# Side-chain recognition at a helical face of rubrerythrin

The target was a rubrerythrin from Proteinivorax, and the sequence used may represent a single domain of the protein.

Target sequence: MNLKDCLKHFIHLELEAAKVYEKIAEHSEGEIAQVAKTFQNEEAVHAQRLEELLASKETISNQTVNEELLLLPRYGSELETSTKLDTRKQLFTFALQAEKDSILMYQEIANQLPESSALYQFFNDLIKEERDHMFFILKKLHELS

The binder was a 70-residue minibinder with three helices.

Starting sequence: MSYKEQLEELYKQLKKIYDDLKKKGGNPDLLEEIEIYMDALEIFKESDNPEKYVEIFKIIVKFIKKIARQ

The two are predicted to dock like this:
């Protein structure tokens, strides 16, 4: 799978994550609702940044990724069921899985790039933001258990 | 012991619990919860933020103690 195909998949996953955070906000109050709306907006920005990267012919056409990215279809296969989730615990569990999948996918691409490259920094920045989301969700999921 | 080594030890504990429960046909929801914490340990061991590391460690230790009482 080439980088262009990976980016299309990532865009889909980021938009699905935004939908999940929208539902979390709807099922929540106070801080949780506010943070969920913030995360919803950040996931939409991630999708836009990925769309802009996908539109950049020079950046994409000069990059190749190896066959290990063939695991990407295994990541995010559960996102098709996001519309059926209706409890906060179900939504938090799904969001946590989505953040994990995004981090792992972005790491697999970043690991194939020179650390000095702009493209490495692009994915590393996404990883850092998704890790912050995962941390918050993990804490809230622990509080619900 | 470094924070990375501490997370690796905690991962080994979770892995053992997971494997034992899976062999016994344990509760799928509990297995999923263990997988979540194992994944979190792998992801956060690459973080340079020791405050988040401590928070994750505490959460997982409490989880292990909780399931040990069942």

The site lay on the target's helices, where hydrophobic residues (Leu96, Ile103, Leu104, Met134, Phe135, Leu138) mingled with polar and charged ones (Gln97, Lys100, Lys128, Arg131, Asp132, Lys139, His142). These all belong to the target; residues numbered 70 or below belong to the binder.

All structures and binding outcomes described here came from computation rather than experiment. Each candidate carried one substitution and was compared with the reference, the best design up to that point.

## 1. Ala40 to Asp

Changing Ala40 to Asp in the binder's second helix weakened predicted binding. Alanine had only grazed the target's Met134 and Leu138, and with aspartate no reliable bound arrangement emerged, so its contacts could not be assessed. A larger, charged side chain may have been hard to accommodate beside these nonpolar residues. The starting design remained the reference.

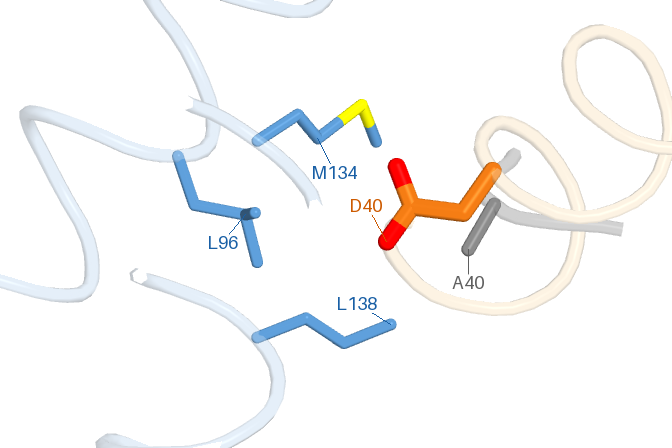
Ala40 to Asp, overlaid on the earlier design's pose near Leu96, Met134 and Leu138, with the old side chain gray, the new one orange and target residues blue. Throughout, dashed lines are the polar contacts of just the one model drawn; a bond that most other predictions lack is treated as absent in the text.

## 2. Asp39 to Ser

Replacing Asp39 with Ser, also in the second helix, left predicted affinity about the same. Aspartate had rested against the target's Lys100 and formed a salt bridge with it, whereas serine kept only the packing. The charge pair apparently added little, as is common where water competes for both partners. Asp39 was retained.

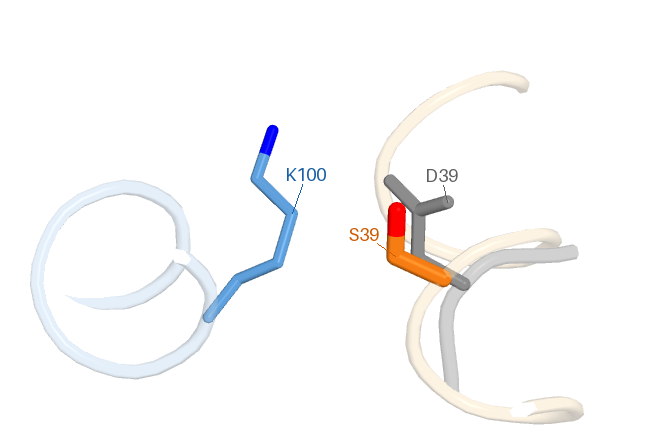
Asp39 to Ser, with the target's Lys100.

## 3. Lys52 to Gln

With Lys52 changed to Gln in the third helix, the modelled interaction became much stronger. Lysine had formed a salt bridge with the target's Asp132 and lain against Phe135. Glutamine preserved the Phe135 contact and engaged Asp132 through a hydrogen bond instead. Elsewhere, the binder's Glu51 came to rest on Phe135, while Tyr37 drew back from Leu138.

A neutral amide may have suited this position because it could satisfy Asp132 without bringing a positive charge close to the target's Arg131 or partly burying one against an aromatic ring. This candidate became the reference, and Gln52 was carried forward.

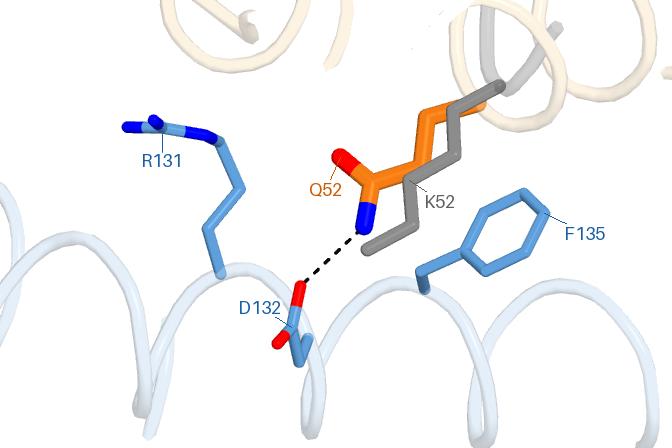
Lys52 to Gln, with the target's Arg131, Asp132 and Phe135.

## 4. Tyr37 to His

Substituting His for Tyr37 in the second helix increased predicted affinity. Tyrosine had merely brushed the target's Leu138, whereas histidine both packed against His142 and hydrogen-bonded to it. The binder's Ile36 also gained contact with Lys100, although Phe44 and Ile56 lost their packing on Leu138.

An imidazole ring can donate or accept a hydrogen bond, and this smaller ring probably met the target's histidine at a more suitable distance and angle. His37 joined Gln52 in the new reference.

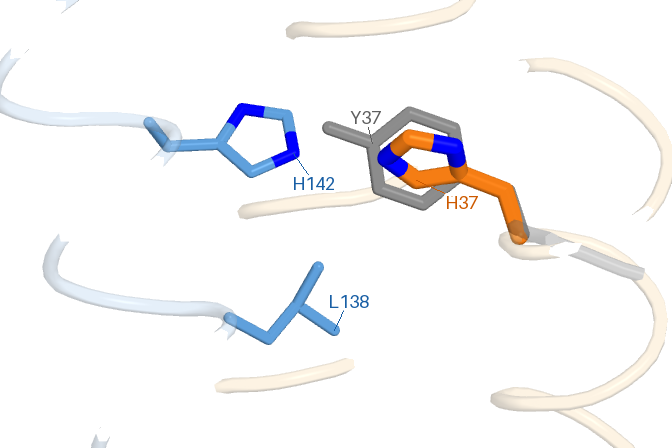
Tyr37 to His, with the target's Leu138 and His142.

## 5. Phe44 to Lys

Predicted binding was far weaker when Phe44, in the second helix, became Lys. The phenyl ring had nestled against the target's Arg131, Met134 and Phe135, but the lysine candidate could not be placed on the target with confidence. Exchanging a flat, nonpolar ring for a flexible cation probably removed important packing, and the charge may also have been repelled by Arg131. Phe44 stayed.

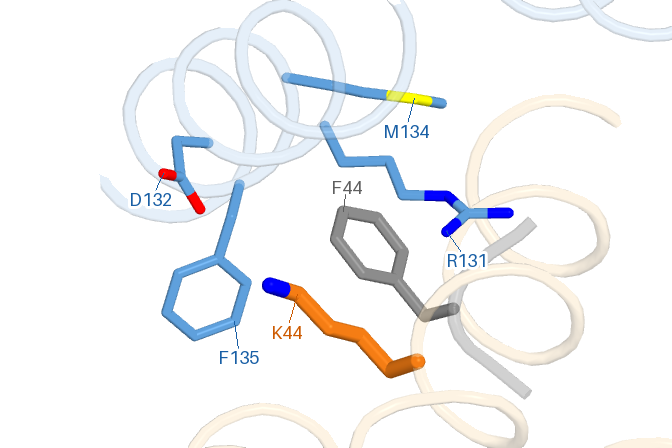
Phe44 to Lys, with the target's Arg131, Asp132, Met134 and Phe135.

## 6. Ile67 to Val

Shortening Ile67 to Val, late in the third helix, had no clear effect on predicted affinity. Neither side chain made lasting contact with the target, so the missing methyl group took nothing directly from the interface. The reference was unchanged.

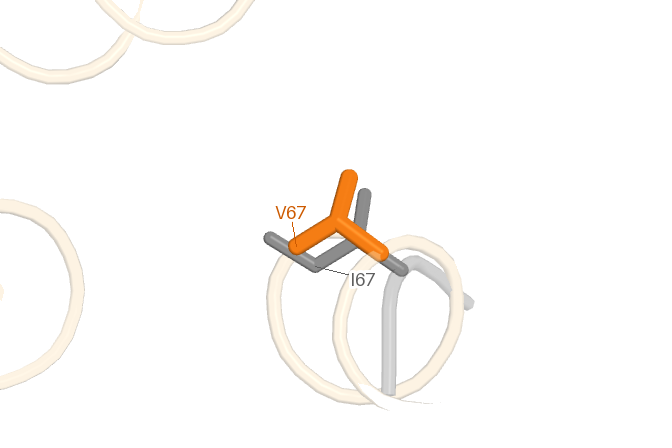
Ile67 to Val, with no target residue close enough to be shown.

## 7. Gln13 to Glu

The modelled interaction held steady when Gln13 was changed to Glu in the first helix. Both residues stood clear of the target, leaving the added negative charge without a partner across the interface. The substitution was not adopted.

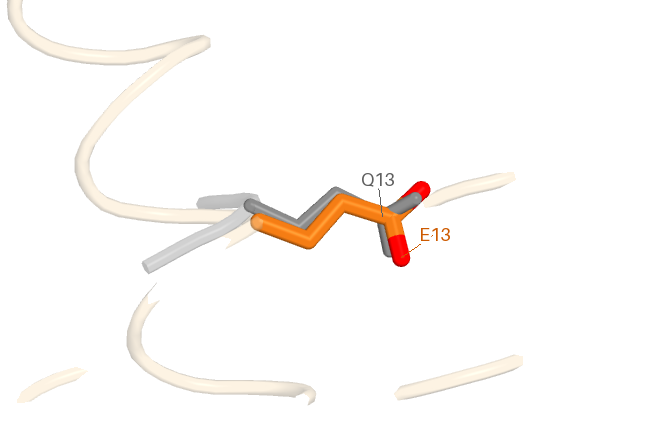
Gln13 to Glu, with no target residue in the immediate vicinity.

## 8. Ile59 to Met

Exchanging Ile59 for Met in the third helix gave comparable predicted binding. Isoleucine had lain against the target's Lys139 and His142, and the longer methionine kept those contacts while also reaching Leu138. The extra packing may have been offset by the cost of ordering a more flexible chain. Ile59 was kept.

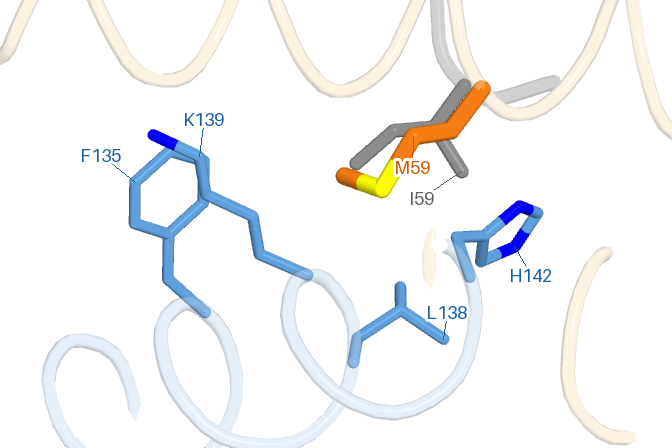
Ile59 to Met, with the target's Phe135, Leu138, Lys139 and His142.

## 9. Glu33 to Asn

Changing Glu33 to Asn made little difference to predicted affinity. Although this residue belonged to the second helix, which faced the site, neither the acid nor the shorter amide engaged the target consistently. The reference kept Glu33.

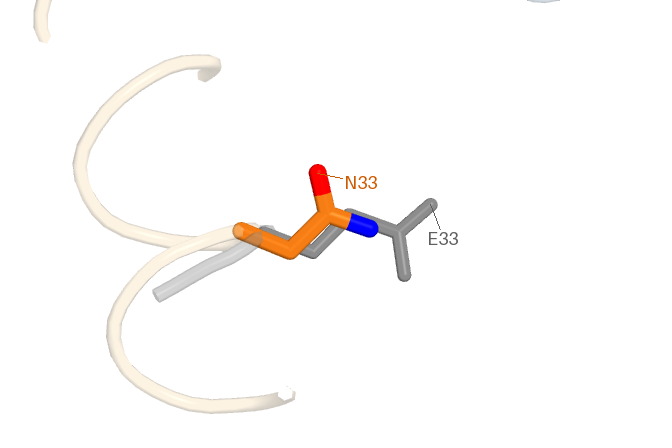
Glu33 to Asn, with no target residue near enough to appear.

## 10. Asp39 to Glu

Lengthening Asp39 to Glu left the modelled interaction essentially as it was. Glutamate reproduced both the packing and the salt bridge with the target's Lys100. Together with the serine candidate, this suggested that the position tolerated differences in both length and charge. Aspartate again remained.

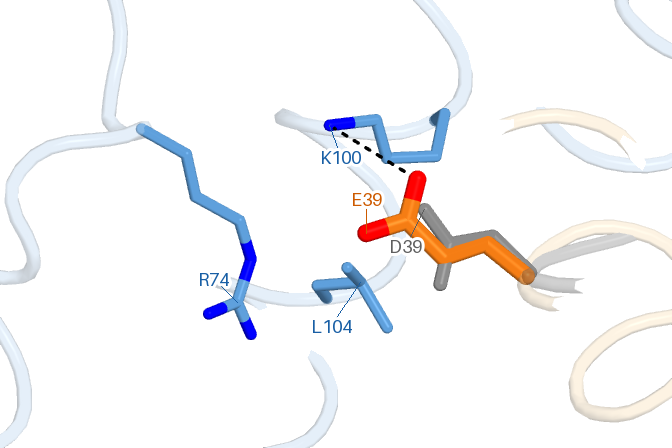
Asp39 to Glu, with the target's Arg74, Lys100 and Leu104.

## 11. Met1 to Leu

With Leu in place of Met1, predicted binding was much the same. This residue lay at the binder's amino terminus, outside the helices, and had no persistent target contact in either form. The substitution was set aside.

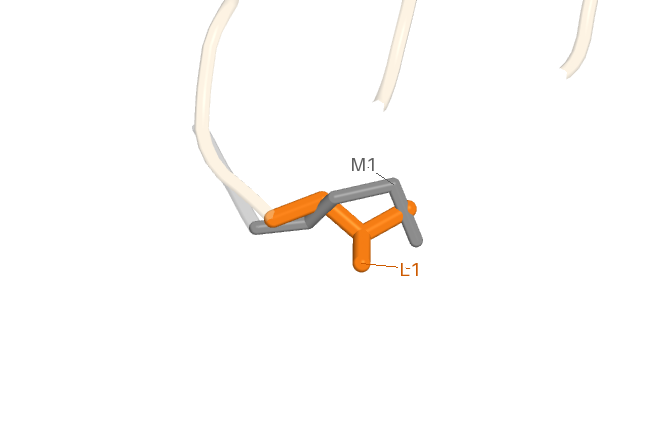
Met1 to Leu, with no target residue within the close-up.

## 12. Ile43 to Met

Replacing Ile43 with Met in the second helix decreased predicted affinity. Isoleucine had fitted among the target's Lys100, Ile103, Leu104, Arg131 and Met134. Methionine kept most of this packing, but at Arg131 it gave way to a hydrogen bond involving the backbone. The binder's Ile36 also lost its hold on Leu96 and Lys100.

The compact, branched isoleucine probably seated the helix better, with consequences two turns away that the new hydrogen bond did not make up for. Ile43 was retained.

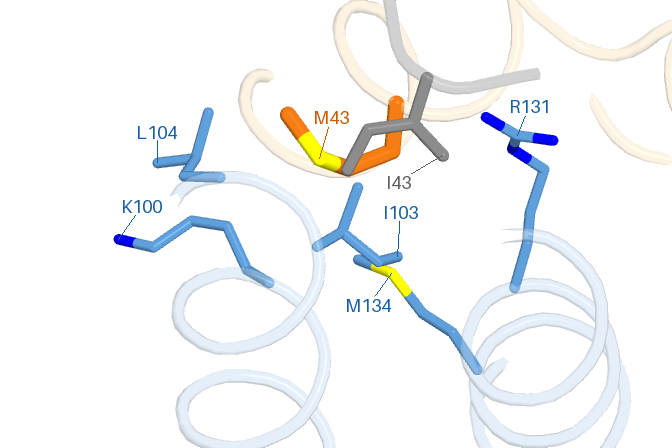
Ile43 to Met, with the target's Lys100, Ile103, Leu104, Arg131 and Met134.

## 13. Phe44 to Met

The modelled interaction became much weaker when Phe44 was changed to Met. Methionine touched the same target residues, Arg131, Met134 and Phe135, but the binder's Ile36 lost contact with Lys100, and Ile43 with Leu104.

Hydrophobicity alone therefore seemed insufficient. A broad, rigid ring can lie against arginine and meet another aromatic ring in ways that a slender thioether cannot fully copy. The reference kept its phenylalanine.

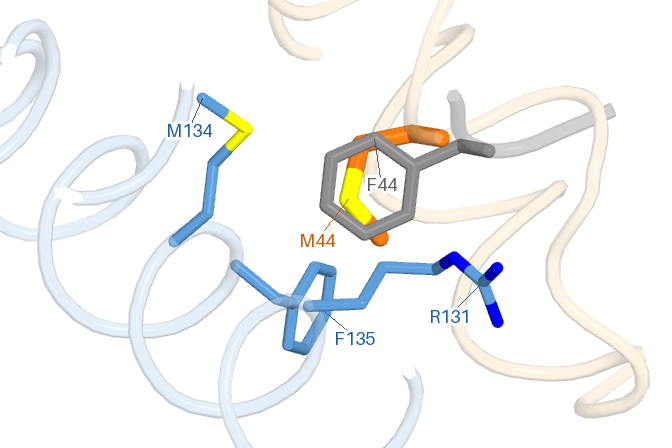
Phe44 to Met, with the target's Arg131, Met134 and Phe135.

## 14. Glu51 to Asp

Predicted affinity hardly moved when Glu51, in the third helix, was shortened to Asp. In the reference, glutamate by then only skimmed the target's Phe135, and aspartate did likewise. So marginal a contact apparently placed little demand on side-chain length, and Glu51 stayed.

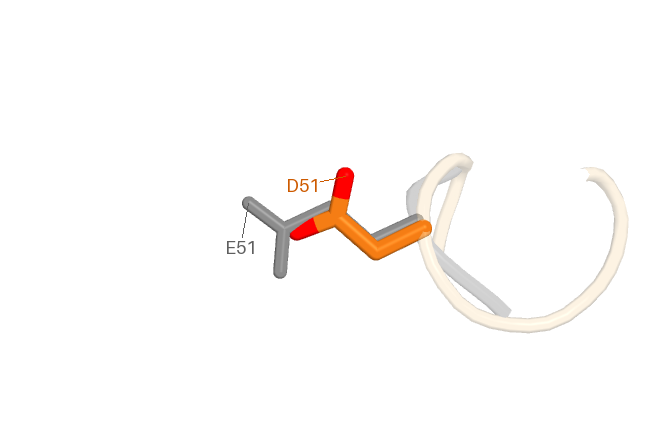
Glu51 to Asp, with no target residue close enough to be drawn.

## 15. Asp48 to Gln

Substituting Gln for Asp48, in the loop between the second and third helices, produced no appreciable change in predicted binding. Aspartate had formed a salt bridge with the target's Lys128, which glutamine approached only lightly. As with Asp39, the charge pair appeared dispensable. The reference was left as it stood.

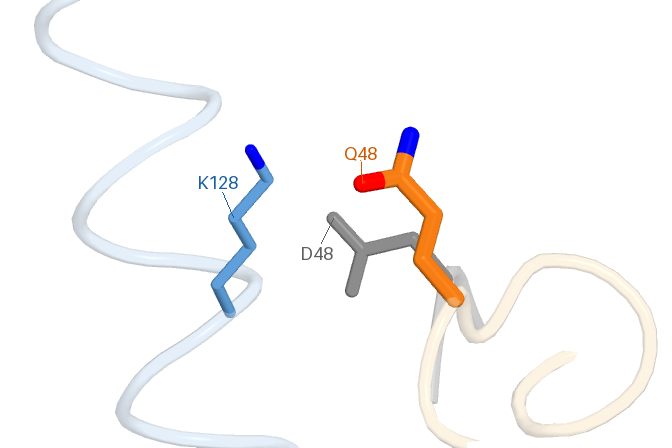
Asp48 to Gln, with the target's Lys128.

## 16. Phe44 to Trp

Enlarging Phe44 to Trp weakened the modelled interaction. The indole still lay against the target's Arg131, Met134 and Phe135, while the binder's Ile36 slipped away from Lys100.

The penalty was milder than with lysine or methionine. This pattern suggested that aromatic character mattered, but that the phenyl ring fitted the available space better than the bulkier indole. Phe44 was again retained.

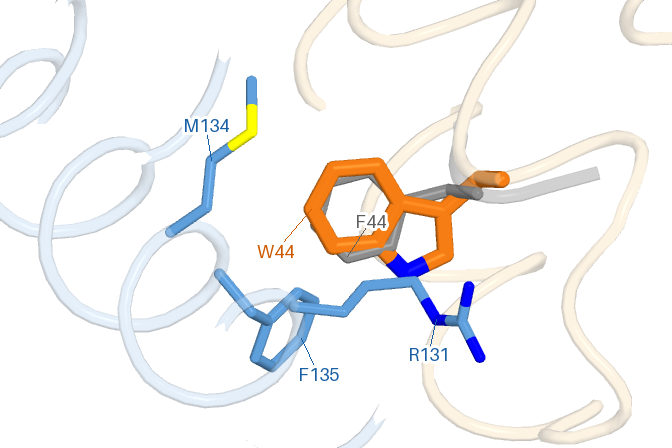
Phe44 to Trp, with the target's Arg131, Met134 and Phe135.

## 17. Phe63 to Tyr

Changing Phe63 to Tyr in the third helix left predicted affinity roughly level. Phenylalanine had just reached the target's His142, and tyrosine packed against it more fully, though without a hydrogen bond from its hydroxyl. Closer contact at this end of the site seemed to add little, and Phe63 remained.

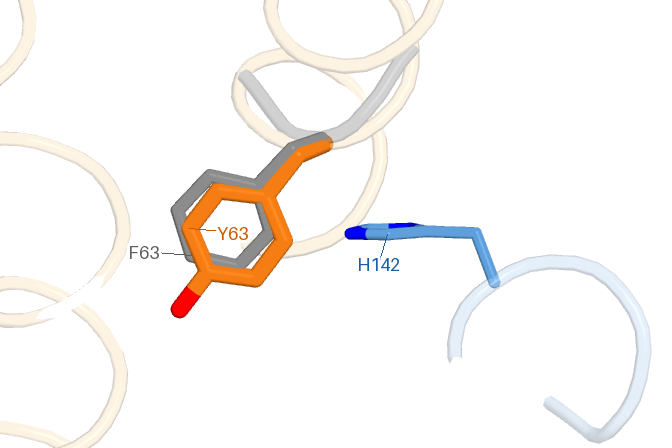
Phe63 to Tyr, with the target's His142.

## 18. Ala40 to Leu

When Ala40 became Leu, predicted affinity decreased sharply. Leucine packed against the target's Met134 and Leu138, which alanine had scarcely reached. The binder's Phe44 gained contact with Leu138, and Glu51 formed a salt bridge with Lys139. However, Ile36 lost its packing on Leu96 and Lys100, and Ile56 parted from Phe135.

The larger side chain may have acted as a wedge, making local contacts while shifting the binder out of its former fit. Since both a charged and a nonpolar replacement fared worse, alanine's small size was the likely advantage. It was kept.

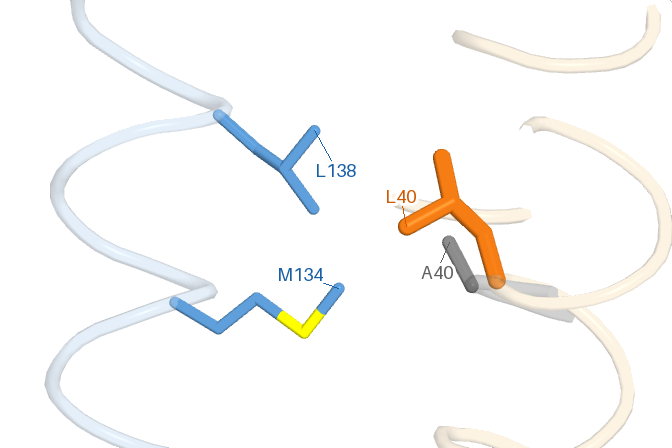
Ala40 to Leu, with the target's Met134 and Leu138.

## The resulting design

The best design overall was candidate 4, which combined Lys52 to Gln with Tyr37 to His. Its predicted binding was far stronger than that of the starting design, and its interface was modelled with confidence.

Final sequence: MSYKEQLEELYKQLKKIYDDLKKKGGNPDLLEEIEIHMDALEIFKESDNPEQYVEIFKIIVKFIKKIARQ

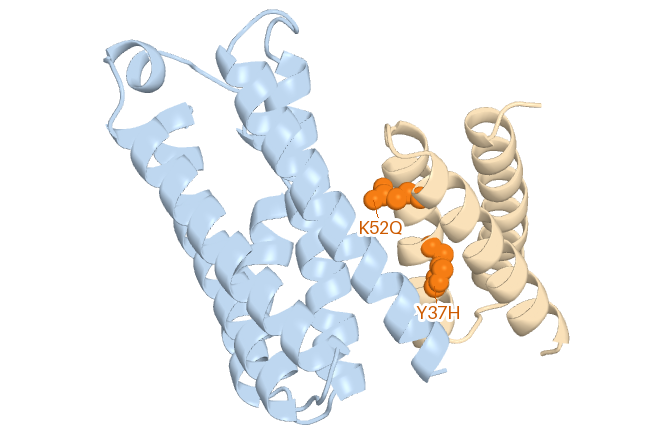
The whole final complex, with the target pale blue, the binder pale orange and the side chains that differ from the start as orange spheres.

## What the target asked of a binder

The predictions favored a closely fitted nonpolar core on the binder's second helix: phenylalanine at position 44 against the target's Arg131, Met134 and Phe135, branched isoleucine at 43 beside Ile103 and Leu104, and a small alanine at 40. Around this core they favored polar partners, with glutamine at 52 for Asp132 and histidine at 37 for His142.

The binder's Ile36, Ser47, Glu55 and Ile56 also contacted the target but were never varied, so their requirements remained unknown. Ile59 tolerated methionine, the salt bridges from Asp39 and Asp48 could each be given up, and substitutions away from the interface had little predicted effect.

The changes to avoid, according to the predictions, were added bulk or charge at position 40, a flexible methionine at 43, and a cation, a nonaromatic chain or a larger ring at 44. Extra contacts were no guarantee of stronger predicted binding, particularly when they disturbed the packing elsewhere.